Pyridoxamine 5'-Phosphate Oxidase and a Helical Minibinder: Replacements at the Interface

The target is pyridoxamine 5'-phosphate oxidase from Gammaproteobacteria.

Target sequence: MPKRMSISERESFLSEVQVGIVGIDEKKRSPRIVPLWYSFDPNIGITIIVKESSKKLKLLKLAMRFSICVQKATLPYKHVSVQGPIVDIRPCDDLIDLSKMVYRYMGDVAGTEYLNERSPEKSVVLVMKPEKWITADYT
Starting binder, a minibinder of 69 residues: MSKEEEDKLKKSLKIIMKNIKKYTASDLKAFKRYARHLLKNGKYSNPEVKELLKEVIRSFKKELKKRKQ

The predicted pose of the binder on its target:
């Protein structure tokens, strides 16, 4: 039987650089499941960034909540799943919001290239307040 | 860079400066990295933007150094 994580353990796990698998409600269909970059701050919540024109954003605005699952894919396995309401939707700022996310996942050189070469399409920041947690630690 | 884009950048830089102590060291390093890139490679019609970038970079360096003791 896996152990449940303490608050500090699940927050530490979410703070590691890992791809989040986001679940978004889709009426009369199975939830949409997409991999996304995310960030976590216990005082803010879970932040994701999506393109303004995306179907993901349309579904997120209709649902006003999402789920995210993060896992360690090598033994011993761990996962954290958390869901909650979206509490902030705002235009993405390239410096304040995007640069942090890009450098977190891509590092200095690749991140700078990404920021220079990306599509000019606008993005949107969404923040979810964690409400319900499901955790497992197979250590 | 358009005037609208310059105005948005200026506002973002001022927001970061006002809240500099609330950001993590990781955030400040990311801001500094991108701000240096913008300073080196951006073309600005308003010299105030370029000077603000320089000021912000100095402030990030000072705050990061302070946190190291």
């Amino acid at each position: 039987m896996p152990k449940r994580m303490s608050i500090s353990e699940r927050e530490s796990f979410l703070s590691e650089v890992q791809v989040g698998i986001v679940g978004i409600d889709e009426k009369k269909r199975s939830p949409r499941i997409v991999p996304l970059w995310y960030s976590f701050d216990p005082n803010i919540g879970i932040t994701i960034i999506v393109k303004e024109s995306s179907k993901k954003l349309k579904l997120l605005k209709l649902a006003m909540r999402f789920s995210i699952c993060v896992q360690k894919a090598t033994l011993p396995y761990k996962h954290v799943s958390v869901q909650g309401p979206i509490v902030d939707i705002r235009p993405c700022d390239d410096l304040i919001d995007l640069s942090k996310m890009v450098y977190r996942y891509m590092g200095d050189v690749a991140g700078t290239e990404y920021l220079n070469e990306r599509s000019p399409e606008k993005s949107v920041v969404l923040v979810m307040k964690p409400e319900k947690w499901i955790t497992a630690d197979y250590t | 860079m358009s005037k609208e884009e310059e105005d948005k950048l200026k506002k973002s830089l001022k927001i970061i400066m006002k809240n500099i102590k609330k950001y993590t060291a990781s955030d400040l390093k990311a801001f500094k990295r991108y701000a240096r890139h913008l300073l080196k490679n951006g073309k600005y019609s308003n010299p105030e933007v370029k000077e603000l970038l320089k000021e912000v970079i100095r402030s990030f360096k000072k705050e990061l150094k302070k946190r190291k003791q």

Every structure and every outcome below was computed; none was measured in a laboratory.

Round 1. Two replacements were made in helix 2 of the starting binder, the first working design: A to S at position 30 and Y to K at position 34. A30 lay against the target's K100 and Y103, while Y34 touched the target's D94, L95, S99 and L115. Predicted affinity fell sharply, and the working design stayed as it was. The model offered no placement it could trust, so there are no new contacts to read. Lysine lacks tyrosine's aromatic ring and puts a charge near L95 and L115, which may have hurt, but the serine could also have contributed.

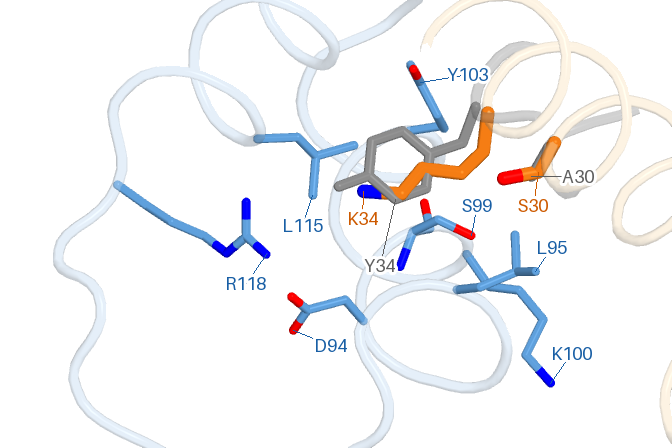
Y to K at position 34 and A to S at position 30, laid onto the earlier design's pose near the target's D94, L95, K100 and Y103, with old side chains gray, new ones orange and target residues blue. In every panel, a dashed line is a polar contact in that particular model; only those that persist from model to model count as bonds in the text.

Round 2. Three replacements came together: L to E at position 9, I to Y at position 16 and Y to L at position 34. In helix 1, L9 made only a marginal contact with the target's L95, and I16 sat against L95 and I96. Y34 was still in its place among D94, L95, S99 and L115. The variant is predicted to bind far more weakly, and none of the three was kept. No reliable pose emerged. Leucine at 34 is greasy but has neither ring nor hydroxyl, one possible cause among three that cannot be separated.

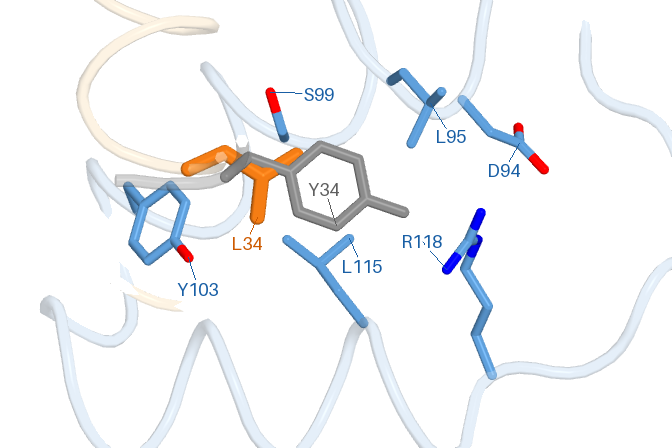
Y to L at position 34, near the target's D94, L95, S99 and L115.

Round 3. A single replacement, I to V at position 16, shortened a side chain in helix 1 that rested on the target's L95 and I96. The new binder is predicted to bind more tightly, and V16 entered the working design. Valine touches the same two target residues, so the contacts do not account for the gain. Perhaps a slightly smaller hydrophobic side chain simply fits better here.

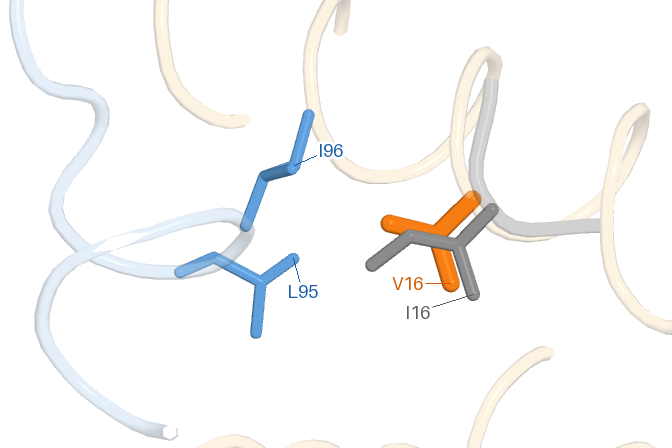
I to V at position 16, near the target's L95 and I96.

Round 4. D to W at position 27 was paired with Y to F at position 34. D27, in helix 2, lay against the target's K100 and formed a salt bridge with it; Y34 kept its contacts with D94, L95, S99 and L115. Predicted affinity dropped steeply, and the working design was left alone. The binding mode could not be modelled with confidence. Tryptophan cannot supply the negative charge that pairs with K100, and phenylalanine lacks tyrosine's hydroxyl; either loss, or both, may matter.

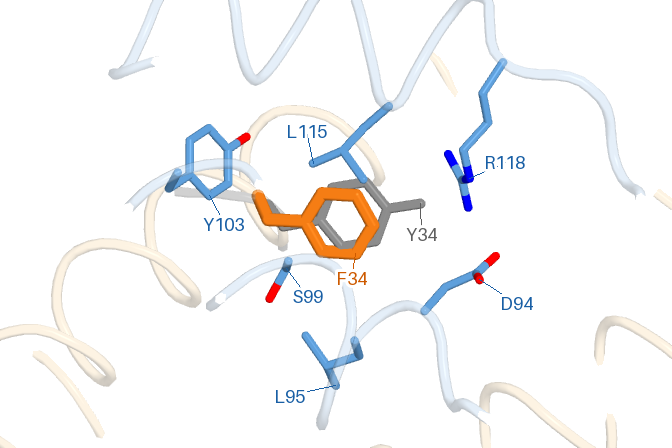
Y to F at position 34, laid onto the earlier design's pose near the target's D94, L95, S99 and L115.

Round 5. L to Y at position 13 and F to H at position 31 were tried together. L13, in helix 1, touched the target's L95, and F31, in helix 2, covered L95, I96 and K100. The pair is predicted to bind much more weakly, so both were dropped. Again no dependable interface was found. Both replacements bring polarity to a region lined by L95 and I96, a plausible drawback, though the round does not show which did the harm.

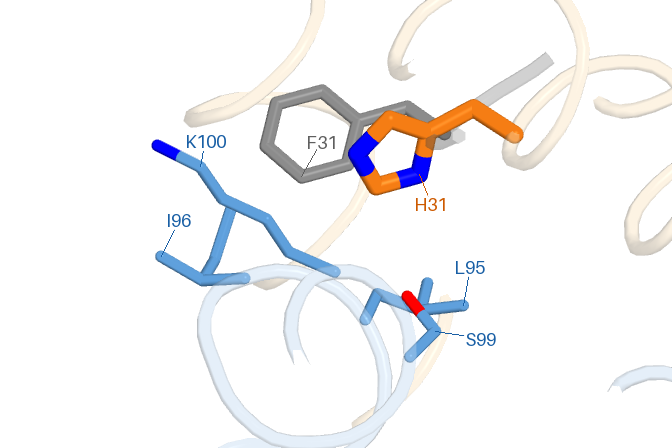
F to H at position 31, near the target's L95, I96, S99 and K100.

Round 6. This round combined L to K at position 13, D to N at position 27 and Y to Q at position 34. The old residues met, respectively, the target's L95; K100, through a salt bridge; and the group D94, L95, S99 and L115. Predicted affinity fell heavily, and all three were discarded. The complex did not settle into a believable arrangement. Asparagine is close to aspartate in size but carries no charge, so the lost attraction to K100 may be part of the answer, alongside the loss of hydrophobic surface at 13 and 34.

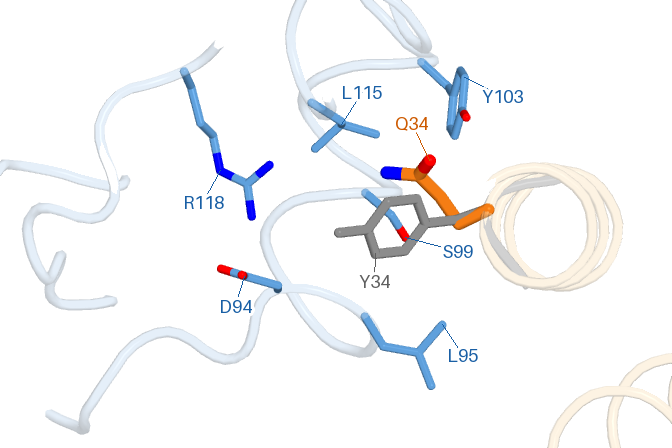
Y to Q at position 34, laid onto the earlier design's pose near the target's D94, L95, S99 and L115.

Round 7. The replacement was E to D at position 6, in helix 1, where the glutamate had no lasting contact with the target. Predicted affinity was essentially unchanged, and E6 was retained. D6 also makes no steady contact. Elsewhere, the binder's S12 came to rest on the target's L95 and its N41 gained a hydrogen bond to N116, yet neither brought a visible benefit. A change that keeps the charge and lies away from the target would be expected to matter little.

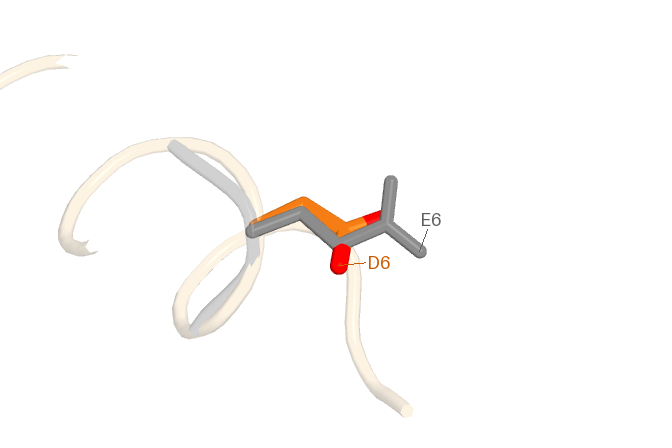
E to D at position 6, with no target residue close enough to be drawn.

Round 8. D to W at position 27 was now tested alone, against the aspartate's salt bridge with the target's K100. The variant is predicted to bind far more weakly, and D27 stayed. No trustworthy pose was obtained. Tryptophan by itself was therefore enough to spoil the prediction, which leaves the part played by F34 in round 4 unknown. The likely reason is the exchange of a small, negative side chain for a large, uncharged one.

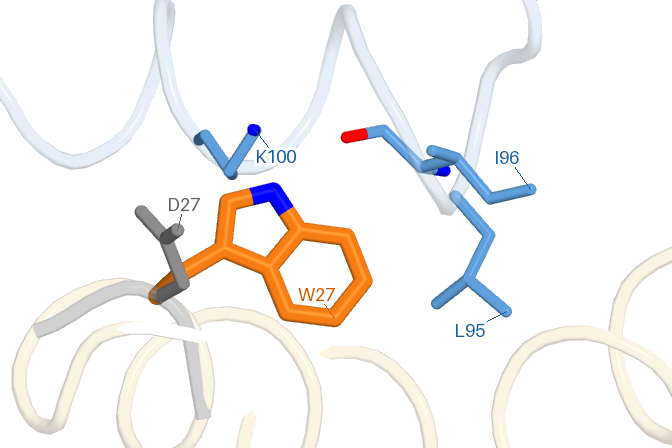
D to W at position 27, laid onto the earlier design's pose near the target's L95, I96 and K100.

Round 9. F to E at position 31 accompanied R to Q at position 33, both in helix 2. F31 covered the target's L95, I96 and K100; R33 lay along Y103 and D108 and formed a salt bridge with D108. Predicted affinity fell sharply, and neither replacement was kept. This time there was a pose to inspect, but it differed from the earlier one. E31 formed a salt bridge with K100 and Q33 still touched Y103 and D108. One reading is that the new charge pairing did not make up for the hydrophobic contact lost at L95 and I96, though the shifted pose and the second replacement cloud the comparison.

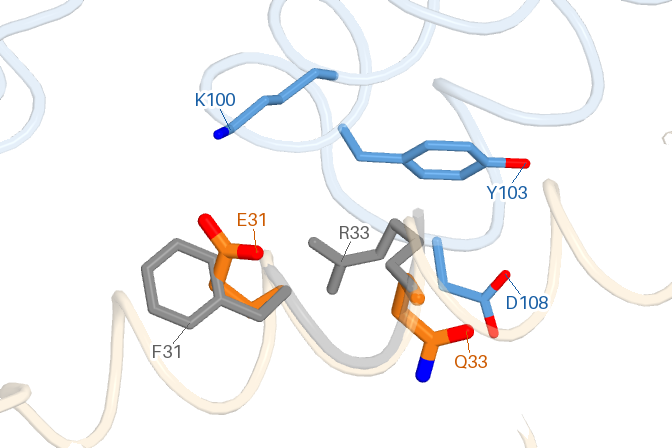
R to Q at position 33 and F to E at position 31, with the old binder laid onto the new pose near the target's K100, Y103 and D108.

Round 10. Position 27 was revisited with D to H, again replacing the partner of the target's K100. The result is predicted to be much weaker binding, and the aspartate remained. The model could not place the binder convincingly. Histidine is usually neutral and sometimes positive, so it cannot replace an acid's attraction to a lysine.

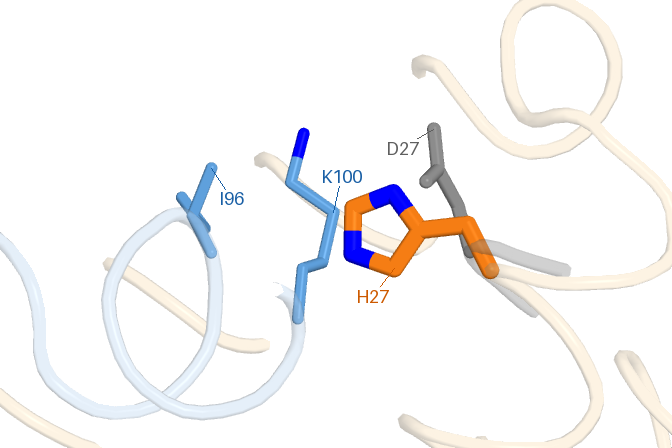
D to H at position 27, laid onto the earlier design's pose near the target's I96 and K100.

Round 11. Two replacements were made in helix 2: F to M at position 31 and A to L at position 35. F31 touched the target's L95, I96 and K100, whereas A35 had no steady contact. The pair is predicted to bind more tightly, and both joined the working design. M31 keeps L95 and K100 but not I96; L35 newly reaches L95, while the binder's L13 loses its contact there. Methionine is hydrophobic and flexible, which may help it settle on this surface, but the gain belongs to the pair.

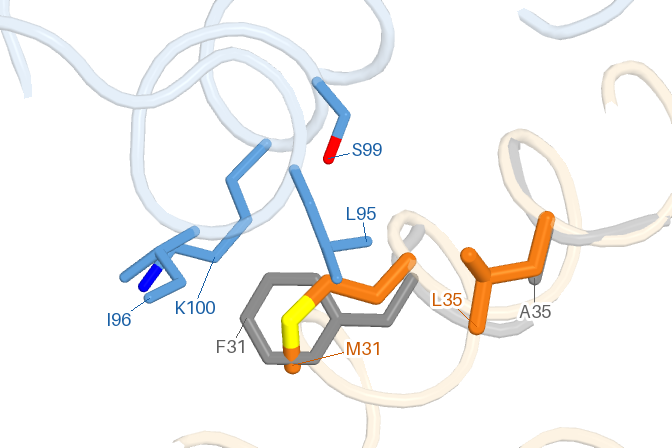
F to M at position 31 and A to L at position 35, near the target's L95, I96, S99 and K100.

Round 12. Y to N at position 34 was made alone, at the residue touching the target's D94, L95, S99 and L115. Predicted affinity collapsed, and the tyrosine was kept. No firm binding pose resulted. With nothing else altered, the loss can be assigned to this position: asparagine is small and polar, and probably cannot replace the contact surface of an aromatic ring.

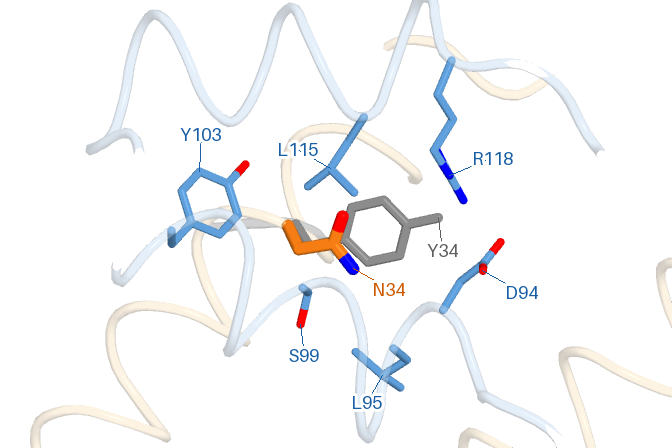
Y to N at position 34, laid onto the earlier design's pose near the target's D94, L95, S99 and L115.

Round 13. Three replacements in helix 2 were combined: D to K at position 27, A to D at position 30 and M to Y at position 31. D27 held its salt bridge with the target's K100, A30 lay against K100 and Y103, and M31 touched L95 and K100. The variant is predicted to bind far more weakly, and the working design did not change. Its pose was too uncertain to interpret. Lysine at 27 would set positive against positive at K100, a likely fault, although the other two replacements may share the blame.

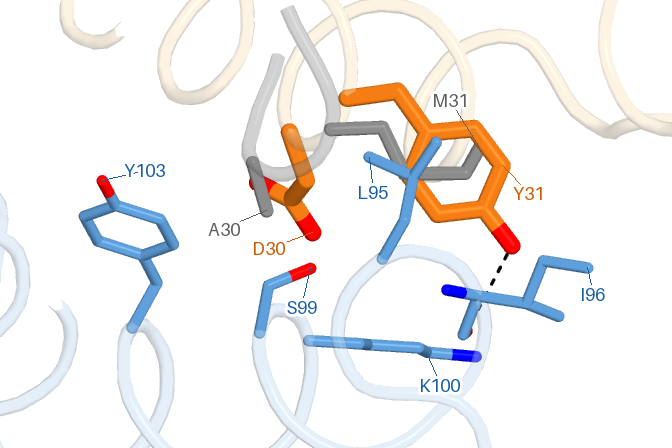
M to Y at position 31 and A to D at position 30, near the target's L95, I96, K100 and Y103.

Round 14. M to I at position 31 exchanged one hydrophobic residue for another at the contact with the target's L95 and K100. Predicted affinity fell by a wide margin, so M31 stayed. I31 still touches L95 and K100, and the binder's S12 and L13 even gained contacts with I96 and L95. However, D27 lost its salt bridge with K100, and A30 its contact with the same lysine. That loss may explain part of the drop; the contacts of residue 31 itself do not.

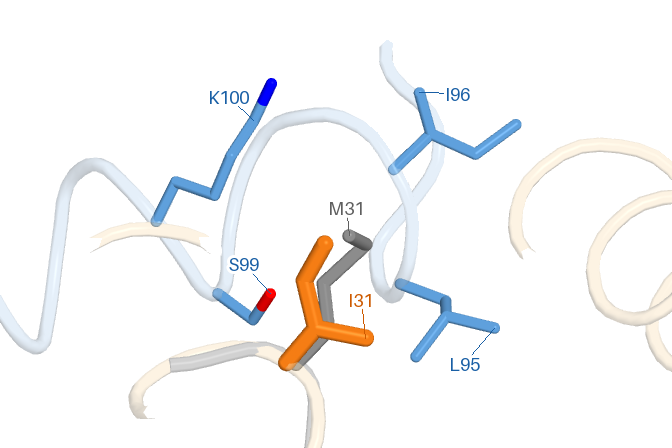
M to I at position 31, near the target's L95, I96, S99 and K100.

Round 15. S to Q at position 26, R to L at position 33 and H to M at position 37 were introduced together in helix 2. S26 had no steady contact. R33 met the target's Y103 and D108, with a salt bridge to D108, and H37 touched T112 and N116, with a hydrogen bond to N116. The trio is predicted to bind more tightly and was carried forward. L33 still rests on Y103 and D108 without the salt bridge, M37 touches T112, L115 and N116, and the binder's N41 now forms a hydrogen bond to N116. Added hydrophobic contact, notably with L115, may outweigh the lost polar links, but the credit is shared.

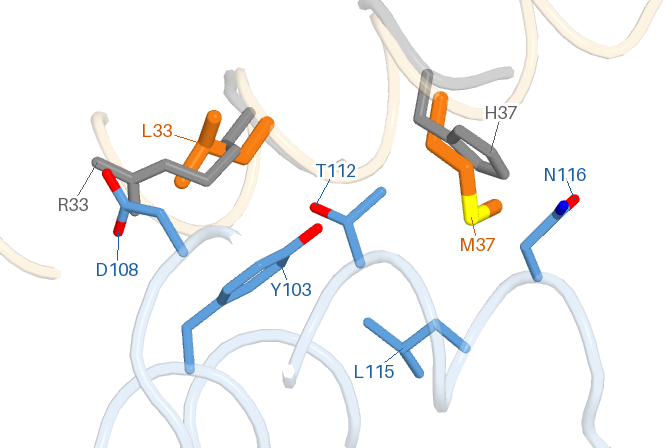
H to M at position 37 and R to L at position 33, near the target's Y103, D108, T112, L115 and N116.

Round 16. L to A at position 35 removed most of a side chain that touched the target's L95. Predicted affinity held steady, and L35 remained in the working design. A35 has no steady contact, so the leucine's touch on L95 seems to add little in this setting.

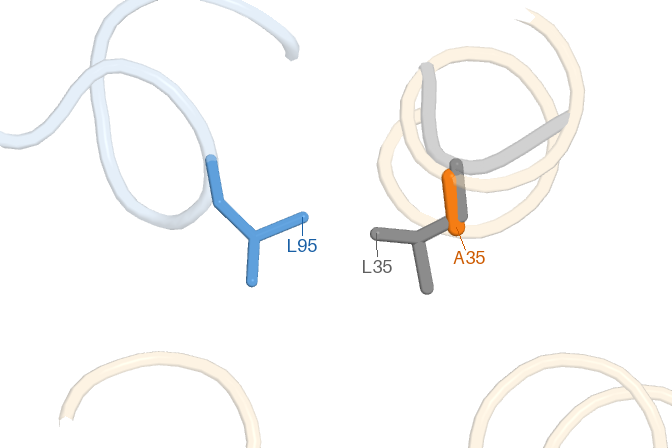
L to A at position 35, near the target's L95.

Round 17. E to D at position 5 was joined by A to V at position 30. E5, in helix 1, only grazed the target's P120, and A30 lay against K100 and Y103. The prediction scarcely moved, and neither replacement was adopted. D5 has no steady contact; V30 keeps both of its neighbors, while M31 loses its contact with K100. Valine's modest extra bulk appears tolerable here, without evident advantage.

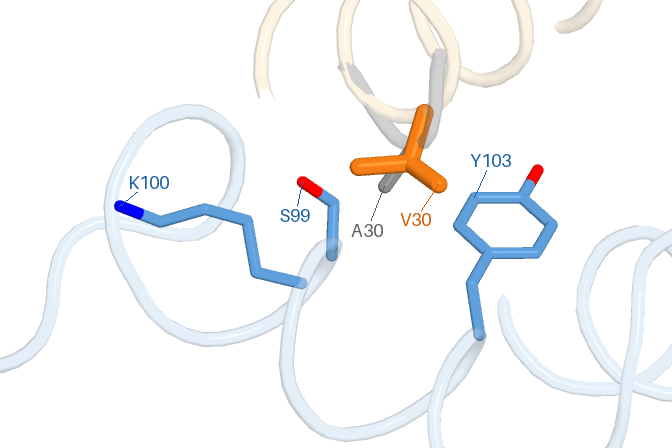
A to V at position 30, near the target's S99, K100 and Y103.

The best design overall is the one from round 15. It differs from the start by V16, Q26, M31, L33, L35 and M37, and is predicted to bind far more tightly.

Final binder: MSKEEEDKLKKSLKIVMKNIKKYTAQDLKAMKLYLRMLLKNGKYSNPEVKELLKEVIRSFKKELKKRKQ

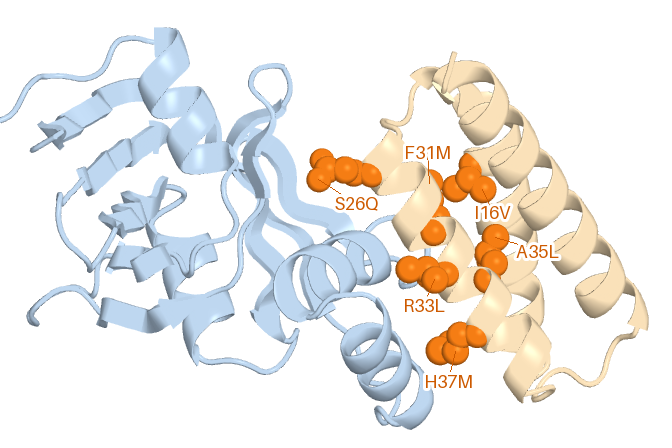
The whole final complex, with the target pale blue, the binder pale orange and the side chains that differ from the start shown as orange spheres.

What this target wants from a binder, as far as the predictions show, is a hydrophobic face with one well-placed negative charge. They favor an acid at position 27, facing the target's K100: tryptophan and histidine each failed there alone, and asparagine and lysine failed in company. They favor tyrosine at 34, among D94, L95, S99 and L115. Asparagine failed there alone; lysine, leucine, glutamine and phenylalanine failed only alongside other replacements, so phenylalanine in particular remains unsettled.

Around L95 and I96, the predictions favor valine at 16 and methionine at 31. Position 31 is exacting, since even isoleucine was costly. Leucine at 13 is the safer choice, though its polar substitutes were never tested alone. Toward Y103, D108 and L115, leucine at 33 and methionine at 37 look favorable as a set with glutamine at 26. Position 30 seems to accept alanine or valine, while serine and aspartate appeared only in failed combinations. Position 35 is forgiving, and small acid-for-acid changes at 5 and 6 made no clear difference.

The main things to avoid are losing the negative charge opposite K100, stripping the tyrosine from 34, and assuming that a new salt bridge will repay lost hydrophobic contact.